Q: What chemical problem does this site pose for a nanobody?

A: The target, a DUF6488 family protein from Cellvibrio, possibly a single domain of it, mixes aromatic and aliphatic side chains with acidic, polar loops. A binder has to cover the greasy parts while giving any buried polar groups a partner. All the structures and binding outcomes discussed here come from computation, and none from measurement.

Q: The target sequence is: MKNPIFALLFGLLSGVTSVIAHEGHDHSYITETSAVDVAKNYSIQLTSTKGEFEVDSLPESWREVSTKNAKLHENGDGYYIVAVENAKEQKTLYVLMTSNGDVYGANFTGEFAILKR

The starting nanobody, our first lead, is: QVQLVESGGGLVQPGGSLRLSCAASGSDFRILRMGWYRQAPGEQRESVASMNYYGKAKYADSVKGRFTISRDNAKNTVALQMNSLKPEDTAVYYCHATVLEPHGSSDYWGQGTQVTVSS

Modelled complex:
Amino acid sequence: MKNPIFALLFGLLSGVTSVIAHEGHDHSYITETSAVDVAKNYSIQLTSTKGEFEVDSLPESWREVSTKNAKLHENGDGYYIVAVENAKEQKTLYVLMTSNGDVYGANFTGEFAILKR
Amino acid sequence: QVQLVESGGGLVQPGGSLRLSCAASGSDFRILRMGWYRQAPGEQRESVASMNYYGKAKYADSVKGRFTISRDNAKNTVALQMNSLKPEDTAVYYCHATVLEPHGSSDYWGQGTQVTVSS
């Protein structure tokens, strides 16, 4: 399953059809523990599904990562970055998500241009 | 807040072309993803095409090769070039954007524009 795009489709089903509508002030922040789980699951997803960001795919060894290998890297204003480590590949995947758990970035550097202001 | 303003719908014969355009405006936002959905009478709304912040496009299988999405990040606009139109493409087309705001992500929708493909 692709990342949070499905969460956006749920907005469709709730009848968001007005001409110029403002929706989305109502969001629930996920916990840091949940953010770690989201990132871990995203890294596993990349072993079988093409990514939408800076990382297209990951080797099969990433299916072996667990929450033990993932930790919060940054808790920013409206976002989380989680670092997912794979010792076998000697790489760390940094996963950027909204406070709602919607992944919108991933790379091996932890630097995200969309956050620079 | 973000406002989406659509244009370009209309009536066209099978095999014809249309170009839809959508502009996002507002303050203190960044577009994470922008694109088009459509809904025919009695059907569920379905994704047609989208483009994310990195410029990667996704298309519904039914429109691949006929429709092309493009984006102008400087103007916060997205366009859908629709070629080789078929009666099955008849629907209301909605601009959609997922945006990053200070408190997280939000979804915005345009008012919809009718596309009718009929001889």

How do they meet?

A: Numbering runs sequentially along each chain, without an antibody scheme. The binder's CDR1 lies by target Ile114 and Tyr104, CDR2 by target Glu52, Phe53 and Glu54, and CDR3 by target Thr98, Asp102 and Tyr104. Mutations are always in the binder.

Q: What happens with Y54S and S105T?

A: The variant ranks worse and has no reliable pose. Binder Tyr54 lies against target Phe53 and Glu54 and hydrogen-bonds to the latter, a reach serine probably lacks. Threonine keeps the hydroxyl that binder Ser105 offers target Asp102, but adds a branch.

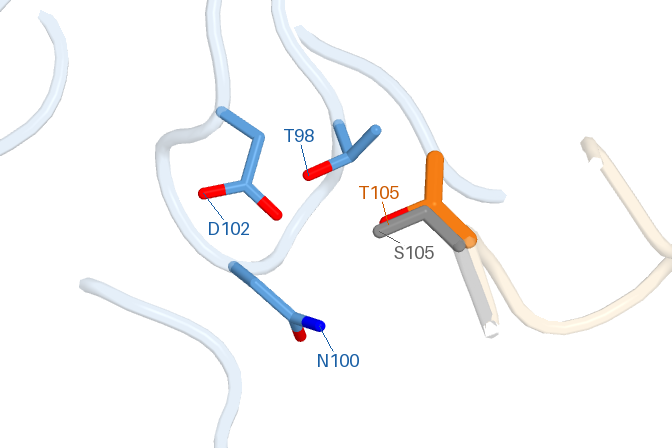
S105T, overlaid on the earlier pose, near target Thr98, Asn100 and Asp102, with the old side chain gray, the new one orange and target residues blue. In every panel, a dashed line is a polar contact in that particular model; the text follows the consensus of the predictions, so the two can differ.

Q: And Y54S with L100I and H103Q?

A: The calculation disfavors it, and the pose is uncertain. Besides losing the Tyr54 ring, the binder reshapes Leu100, which rests on target Tyr104, and replaces His103, which only grazes target Tyr29. Y54S is a shared suspect, but is not isolated.

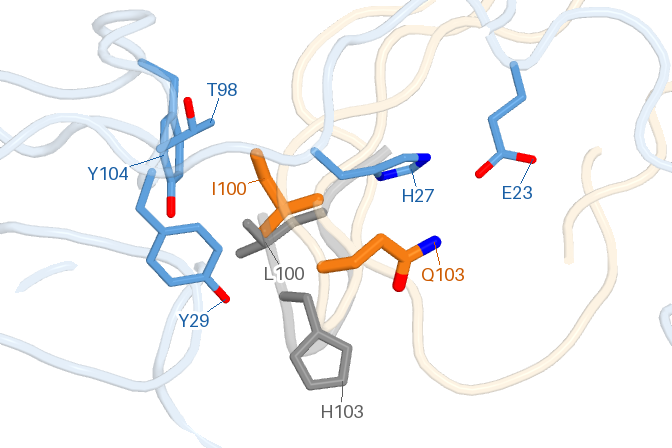
H103Q and L100I with target His27, Tyr29, Thr98 and Tyr104.

Q: How about Y53V, Y54K and G104L?

A: This ranks worse, with no dependable placement. The binder gives up the rings that cover target Ile114 and Phe53, and adds bulk beside target Gly78. Lysine might suit the nearby acids, but likely replaces a flat aromatic surface poorly.

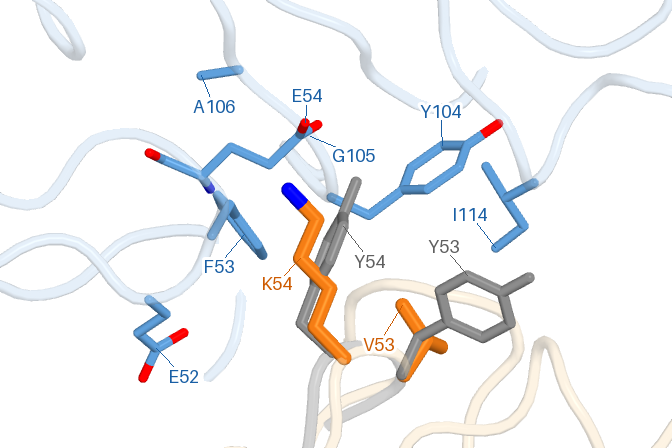
Y54K and Y53V, overlaid on the earlier pose, near target Phe53, Glu54 and Ile114.

Q: What of R30W, N52V and Y53M?

A: They are disfavored, and the model cannot settle the complex. Binder Arg30 hydrogen-bonds to the backbone of target Ile114 and Lys116, and binder Asn52 to that of target Glu52. Valine's side chain cannot hydrogen-bond, tryptophan has very different geometry, and methionine removes a ring from target Ile114.

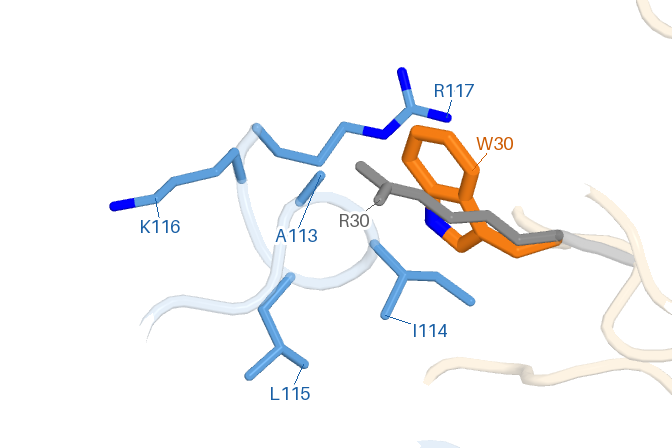
R30W, overlaid on the earlier pose, beside target Ile114, Lys116 and Arg117.

Q: Suppose we take L32Y, Y53F and E101L.

A: The result ranks worse, without a trustworthy pose. Binder Leu32 sits against target Tyr104, where a ring may be too large. Y53F removes only a hydroxyl and binder Glu101 has no stable contact, though neither can be cleared of blame.

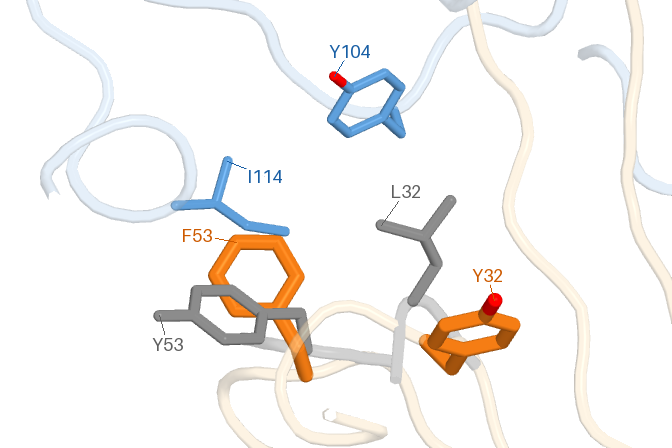
Y53F and L32Y, overlaid on the earlier pose, with target Tyr104 and Ile114.

Q: What do P102S, S105G and S106E do?

A: They rank far better, and this variant becomes the current lead. Where proline only skimmed the surface, binder Ser102 hydrogen-bonds to target Asp77 and, through its backbone, to target Tyr29. Binder positions 105 and 106 give up their hydrogen bonds to target Asp102 and Gly24.

The pose also shifts. Binder Arg30 moves from target Ile114 to Leu115, binder Leu32 gains target Ile114, binder Tyr53 gains target Ala113, and binder Leu100 leaves target Tyr104. Removing a proline and adding a glycine plausibly lets CDR3 reseat, but the credit belongs to the set.

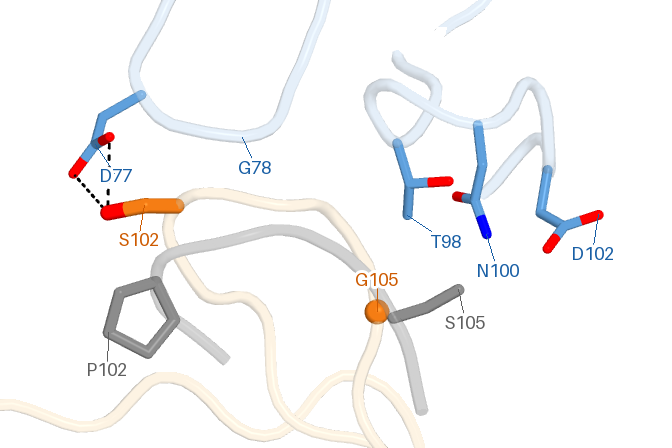
S105G and P102S with target Asp77, Gly78, Thr98 and Asp102.

Q: From there, what about R30I and R33E?

A: The calculation favors them, and both pass into the current lead. Binder Ile30 keeps arginine's contact with target Leu115 and adds one with target Arg117, while binder Glu33 just brushes target Tyr104. A neutral, greasy side chain may suit a leucine and an arginine's carbon stem better than another positive charge does, although R33E could contribute too.

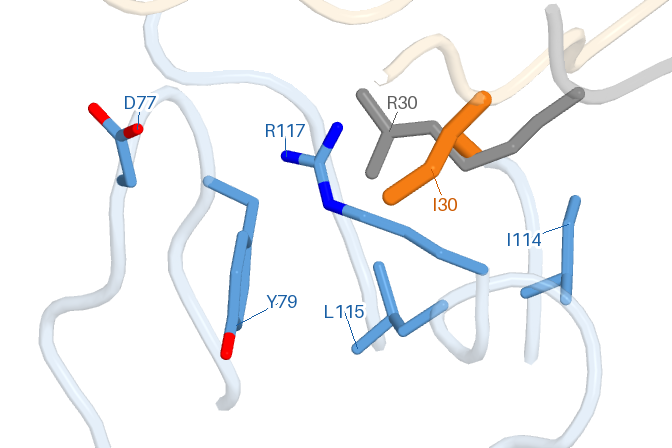
R30I with target Ile114, Leu115 and Arg117.

Q: How do E101Y and S102G fare?

A: They rank far worse. Glycine drops binder Ser102's hydrogen bond to target Asp77, and binder Tyr101 finds no lasting partner. The pose moves, separating binder Ile30 from target Arg117 and binder His103 from target Ser99. This suggests that the serine helps anchor the loop.

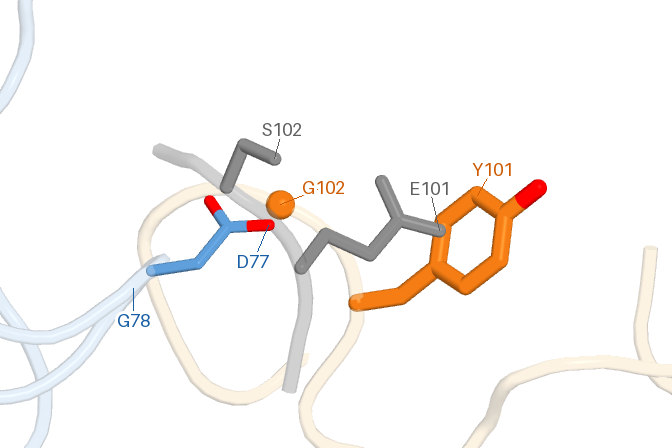
S102G and E101Y beside target Asp77 and Gly78.

Q: And D28H, Y53W and Y59F?

A: The ranking is essentially unchanged, so the current lead stays. Binder Trp53 covers target Ala113 and Ile114 as tyrosine does, suggesting room for a larger ring. Binder position 28 still only grazes target Arg117, and position 59 stays out of contact. Binder Thr98 and Asp107 lose target His25 at no evident net cost.

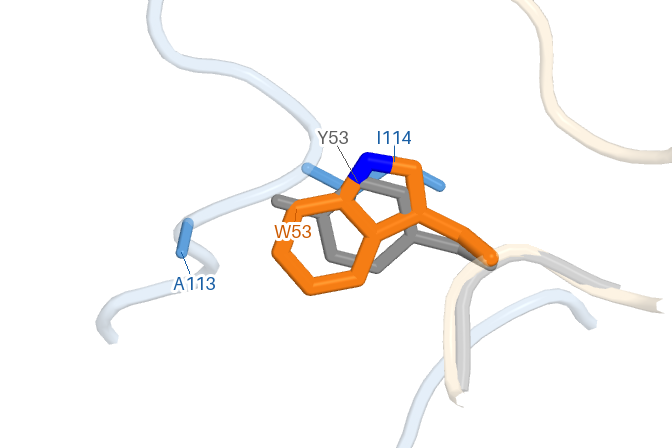
Y53W with target Ala113 and Ile114.

Q: What comes of F29D with L100F?

A: The pair is strongly disfavored, and no clear pose emerges. In the current lead, binder Leu100 nestles against target Gly78, Tyr79 and Thr98, where a rigid ring may not fit. Binder Phe29 hardly meets the target, but a charge there could disturb CDR1's own packing.

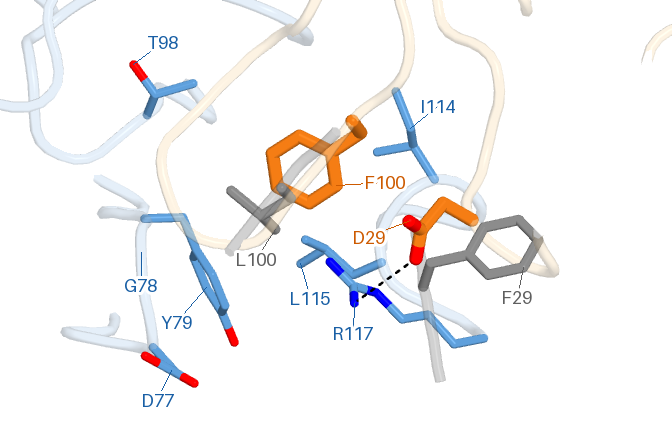
L100F and F29D with target Gly78, Tyr79, Thr98 and Arg117.

Q: What about F29L with K56N?

A: This variant ranks better and takes over as the current lead. Binder Asn56 lies against target Glu52 just as lysine did, and binder Leu29 has no regular target contact. Binder Thr98 and Asp107 let go of target His25. The contacts do not explain the gain.

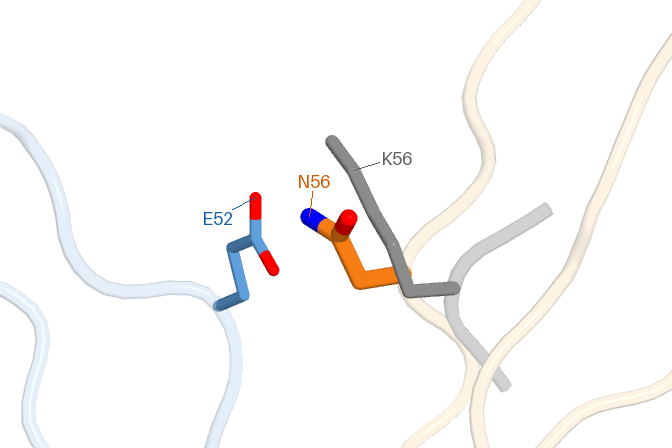
K56N beside target Glu52.

Q: How does the model treat Y53R, H103F and G104R?

A: It ranks them far worse and finds no convincing pose. The backbone of binder His103 hydrogen-bonds to target Ser99 and Asn100, and that of binder Gly104 to target Ser99. New bulk may distort this close approach, while Y53R puts a charge against the nonpolar target Ala113 and Ile114.

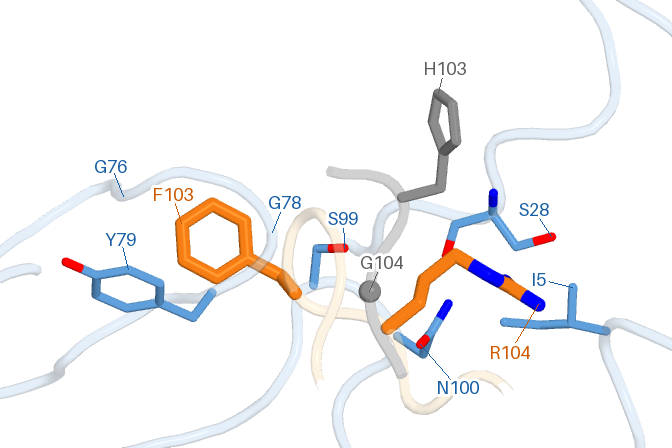
H103F and G104R, overlaid on the earlier pose, near target Gly78, Ser99 and Asn100.

Q: And Y53T, G105K and D107A?

A: These are heavily disfavored. Binder Lys105 keeps the backbone bond to target Asn100 and even adds contact with target Thr98 and a salt bridge to target Asp102. However, binder Thr53 no longer reaches target Ala113, and the binder loses the Ile30 contact with target Leu115, the Tyr54 hydrogen bond to target Glu54 and the Leu100 contact with target Gly78. Binder position 107 touches nothing steadily either way. One new ion pair apparently cannot repay losses across all three loops.

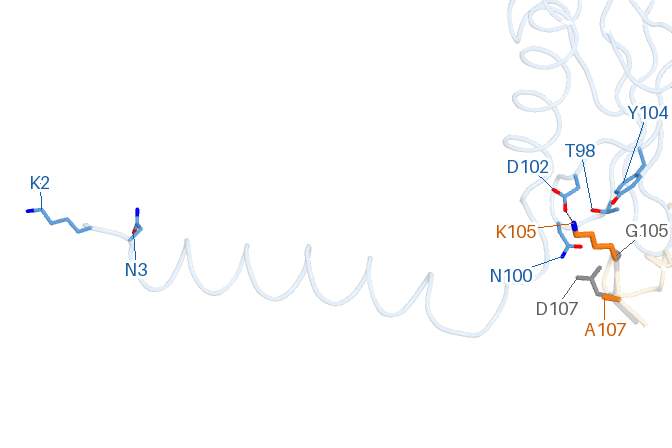
G105K and D107A with target Thr98, Asn100 and Asp102.

Q: Where do N52T and G104N land?

A: They rank far worse. Binder Thr52 trades a hydrogen bond to target Glu52's backbone for contact with target Phe53, and binder Asn104 trades its bond to target Ser99 for contact with target Asn100. Binder Ser102 gains a backbone bond to target Gly78 but loses target Asp77, while binder His103 loses target Asn100 and binder Leu100 loses target Thr98. The original hydrogen-bond network seems worth more than its replacements.

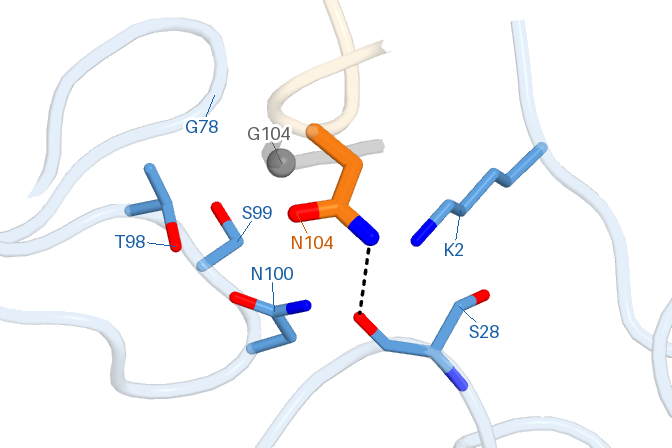
G104N with target Gly78, Ser99 and Asn100.

Q: What happens with Y54K and L100Y?

A: The calculation strongly disfavors them and leaves the pose unresolved. The binder loses its ring against target Phe53 and Glu54, and gains one in leucine's place by target Gly78 and Tyr79. Either could be responsible.

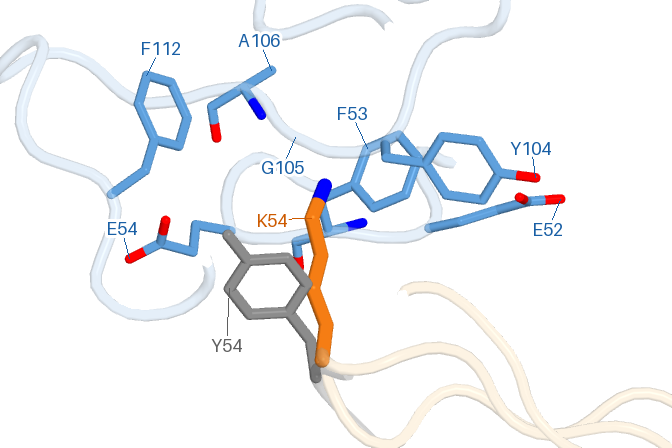
Y54K, overlaid on the earlier pose, near target Glu52, Phe53 and Glu54.

Q: How about Y54N and G105S?

A: This ranks far worse, with no secure placement. Asparagine can hydrogen-bond but lacks tyrosine's length and surface. G105S restores the starting residue, yet binder Gly105 now bonds through its backbone to target Asn100, perhaps in a conformation that serine adopts less easily.

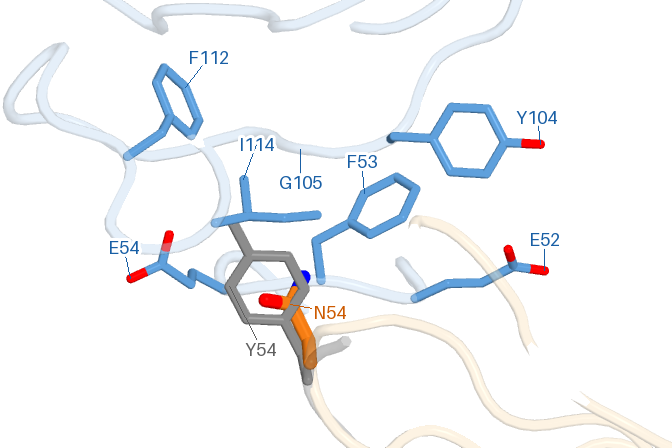
Y54N, overlaid on the earlier pose, near target Phe53 and Glu54.

Q: What of L32D and L100R?

A: They are disfavored by a wide margin, and the binding mode is indeterminate. Binder Leu32 lies against target Tyr104 and Ile114, and binder Leu100 against target Gly78, Tyr79 and Thr98. Charges in these largely nonpolar spots would probably shed water without finding partners.

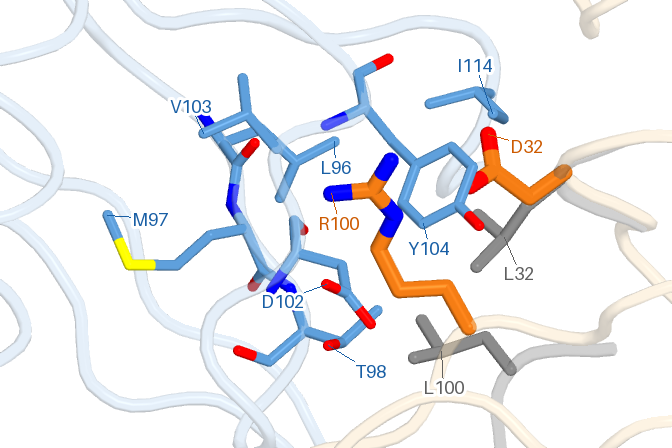
L100R and L32D, overlaid on the earlier pose, with target Thr98, Tyr104 and Ile114.

Q: And Y54F, S102I and G105K?

A: The variant ranks far worse and lacks a credible pose. Phenylalanine keeps the ring but loses the hydroxyl available to target Glu54, and isoleucine cannot make serine's hydrogen bond to target Asp77. Lysine also replaces a flexible binder glycine. Leaving two acids unpartnered is a plausible cause.

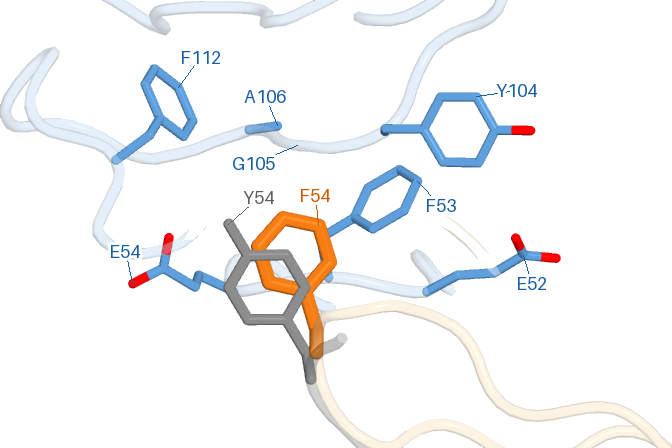
Y54F, overlaid on the earlier pose, beside target Phe53 and Glu54.

Q: Which design comes out best overall?

A: The current lead does, carrying F29L, R30I, R33E, K56N, P102S, S105G and S106E. It ranks far better than the start, with a confidently predicted interface.

Its sequence is: QVQLVESGGGLVQPGGSLRLSCAASGSDLIILEMGWYRQAPGEQRESVASMNYYGNAKYADSVKGRFTISRDNAKNTVALQMNSLKPEDTAVYYCHATVLESHGGEDYWGQGTQVTVSS

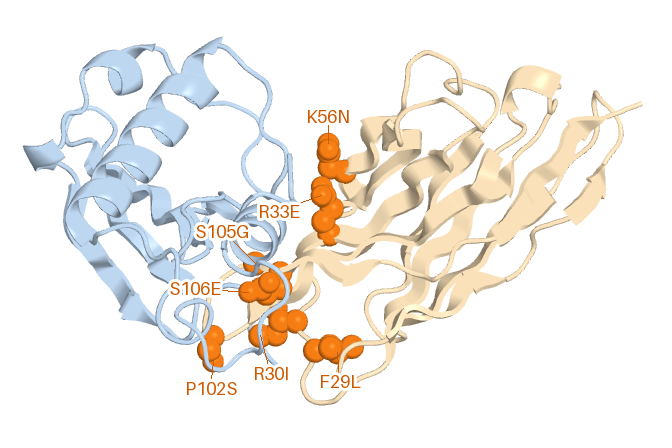
The whole final complex, with the target pale blue, the binder pale orange and side chains that differ from the start as orange spheres.

Q: So what does this target want from a binder?

A: Since mutations always come in groups, each preference is an inference. The predictions favor nonpolar cover around target Ile114: binder Ile30 reaching target Leu115 and Arg117, binder Leu32 reaching target Tyr104, and binder Tyr53 or Trp53 reaching target Ala113.

In CDR2 they favor binder Tyr54, whose ring and hydroxyl suit target Phe53 and Glu54; every variant replacing it ranks worse. Target Glu52 takes a backbone hydrogen bond from binder Asn52 and a salt bridge from binder Lys58.

In CDR3 they favor binder Leu100 against target Gly78, Tyr79 and Thr98, and a small hydrogen-bond donor, binder Ser102, for target Asp77. Binder His103, Gly104 and Gly105 bring their backbone to target Ser99 and Asn100.

The predictions argue against charges or rings in place of binder Leu32 and Leu100, side chains on those two glycines, and new contacts gained at the expense of this hydrogen-bond network.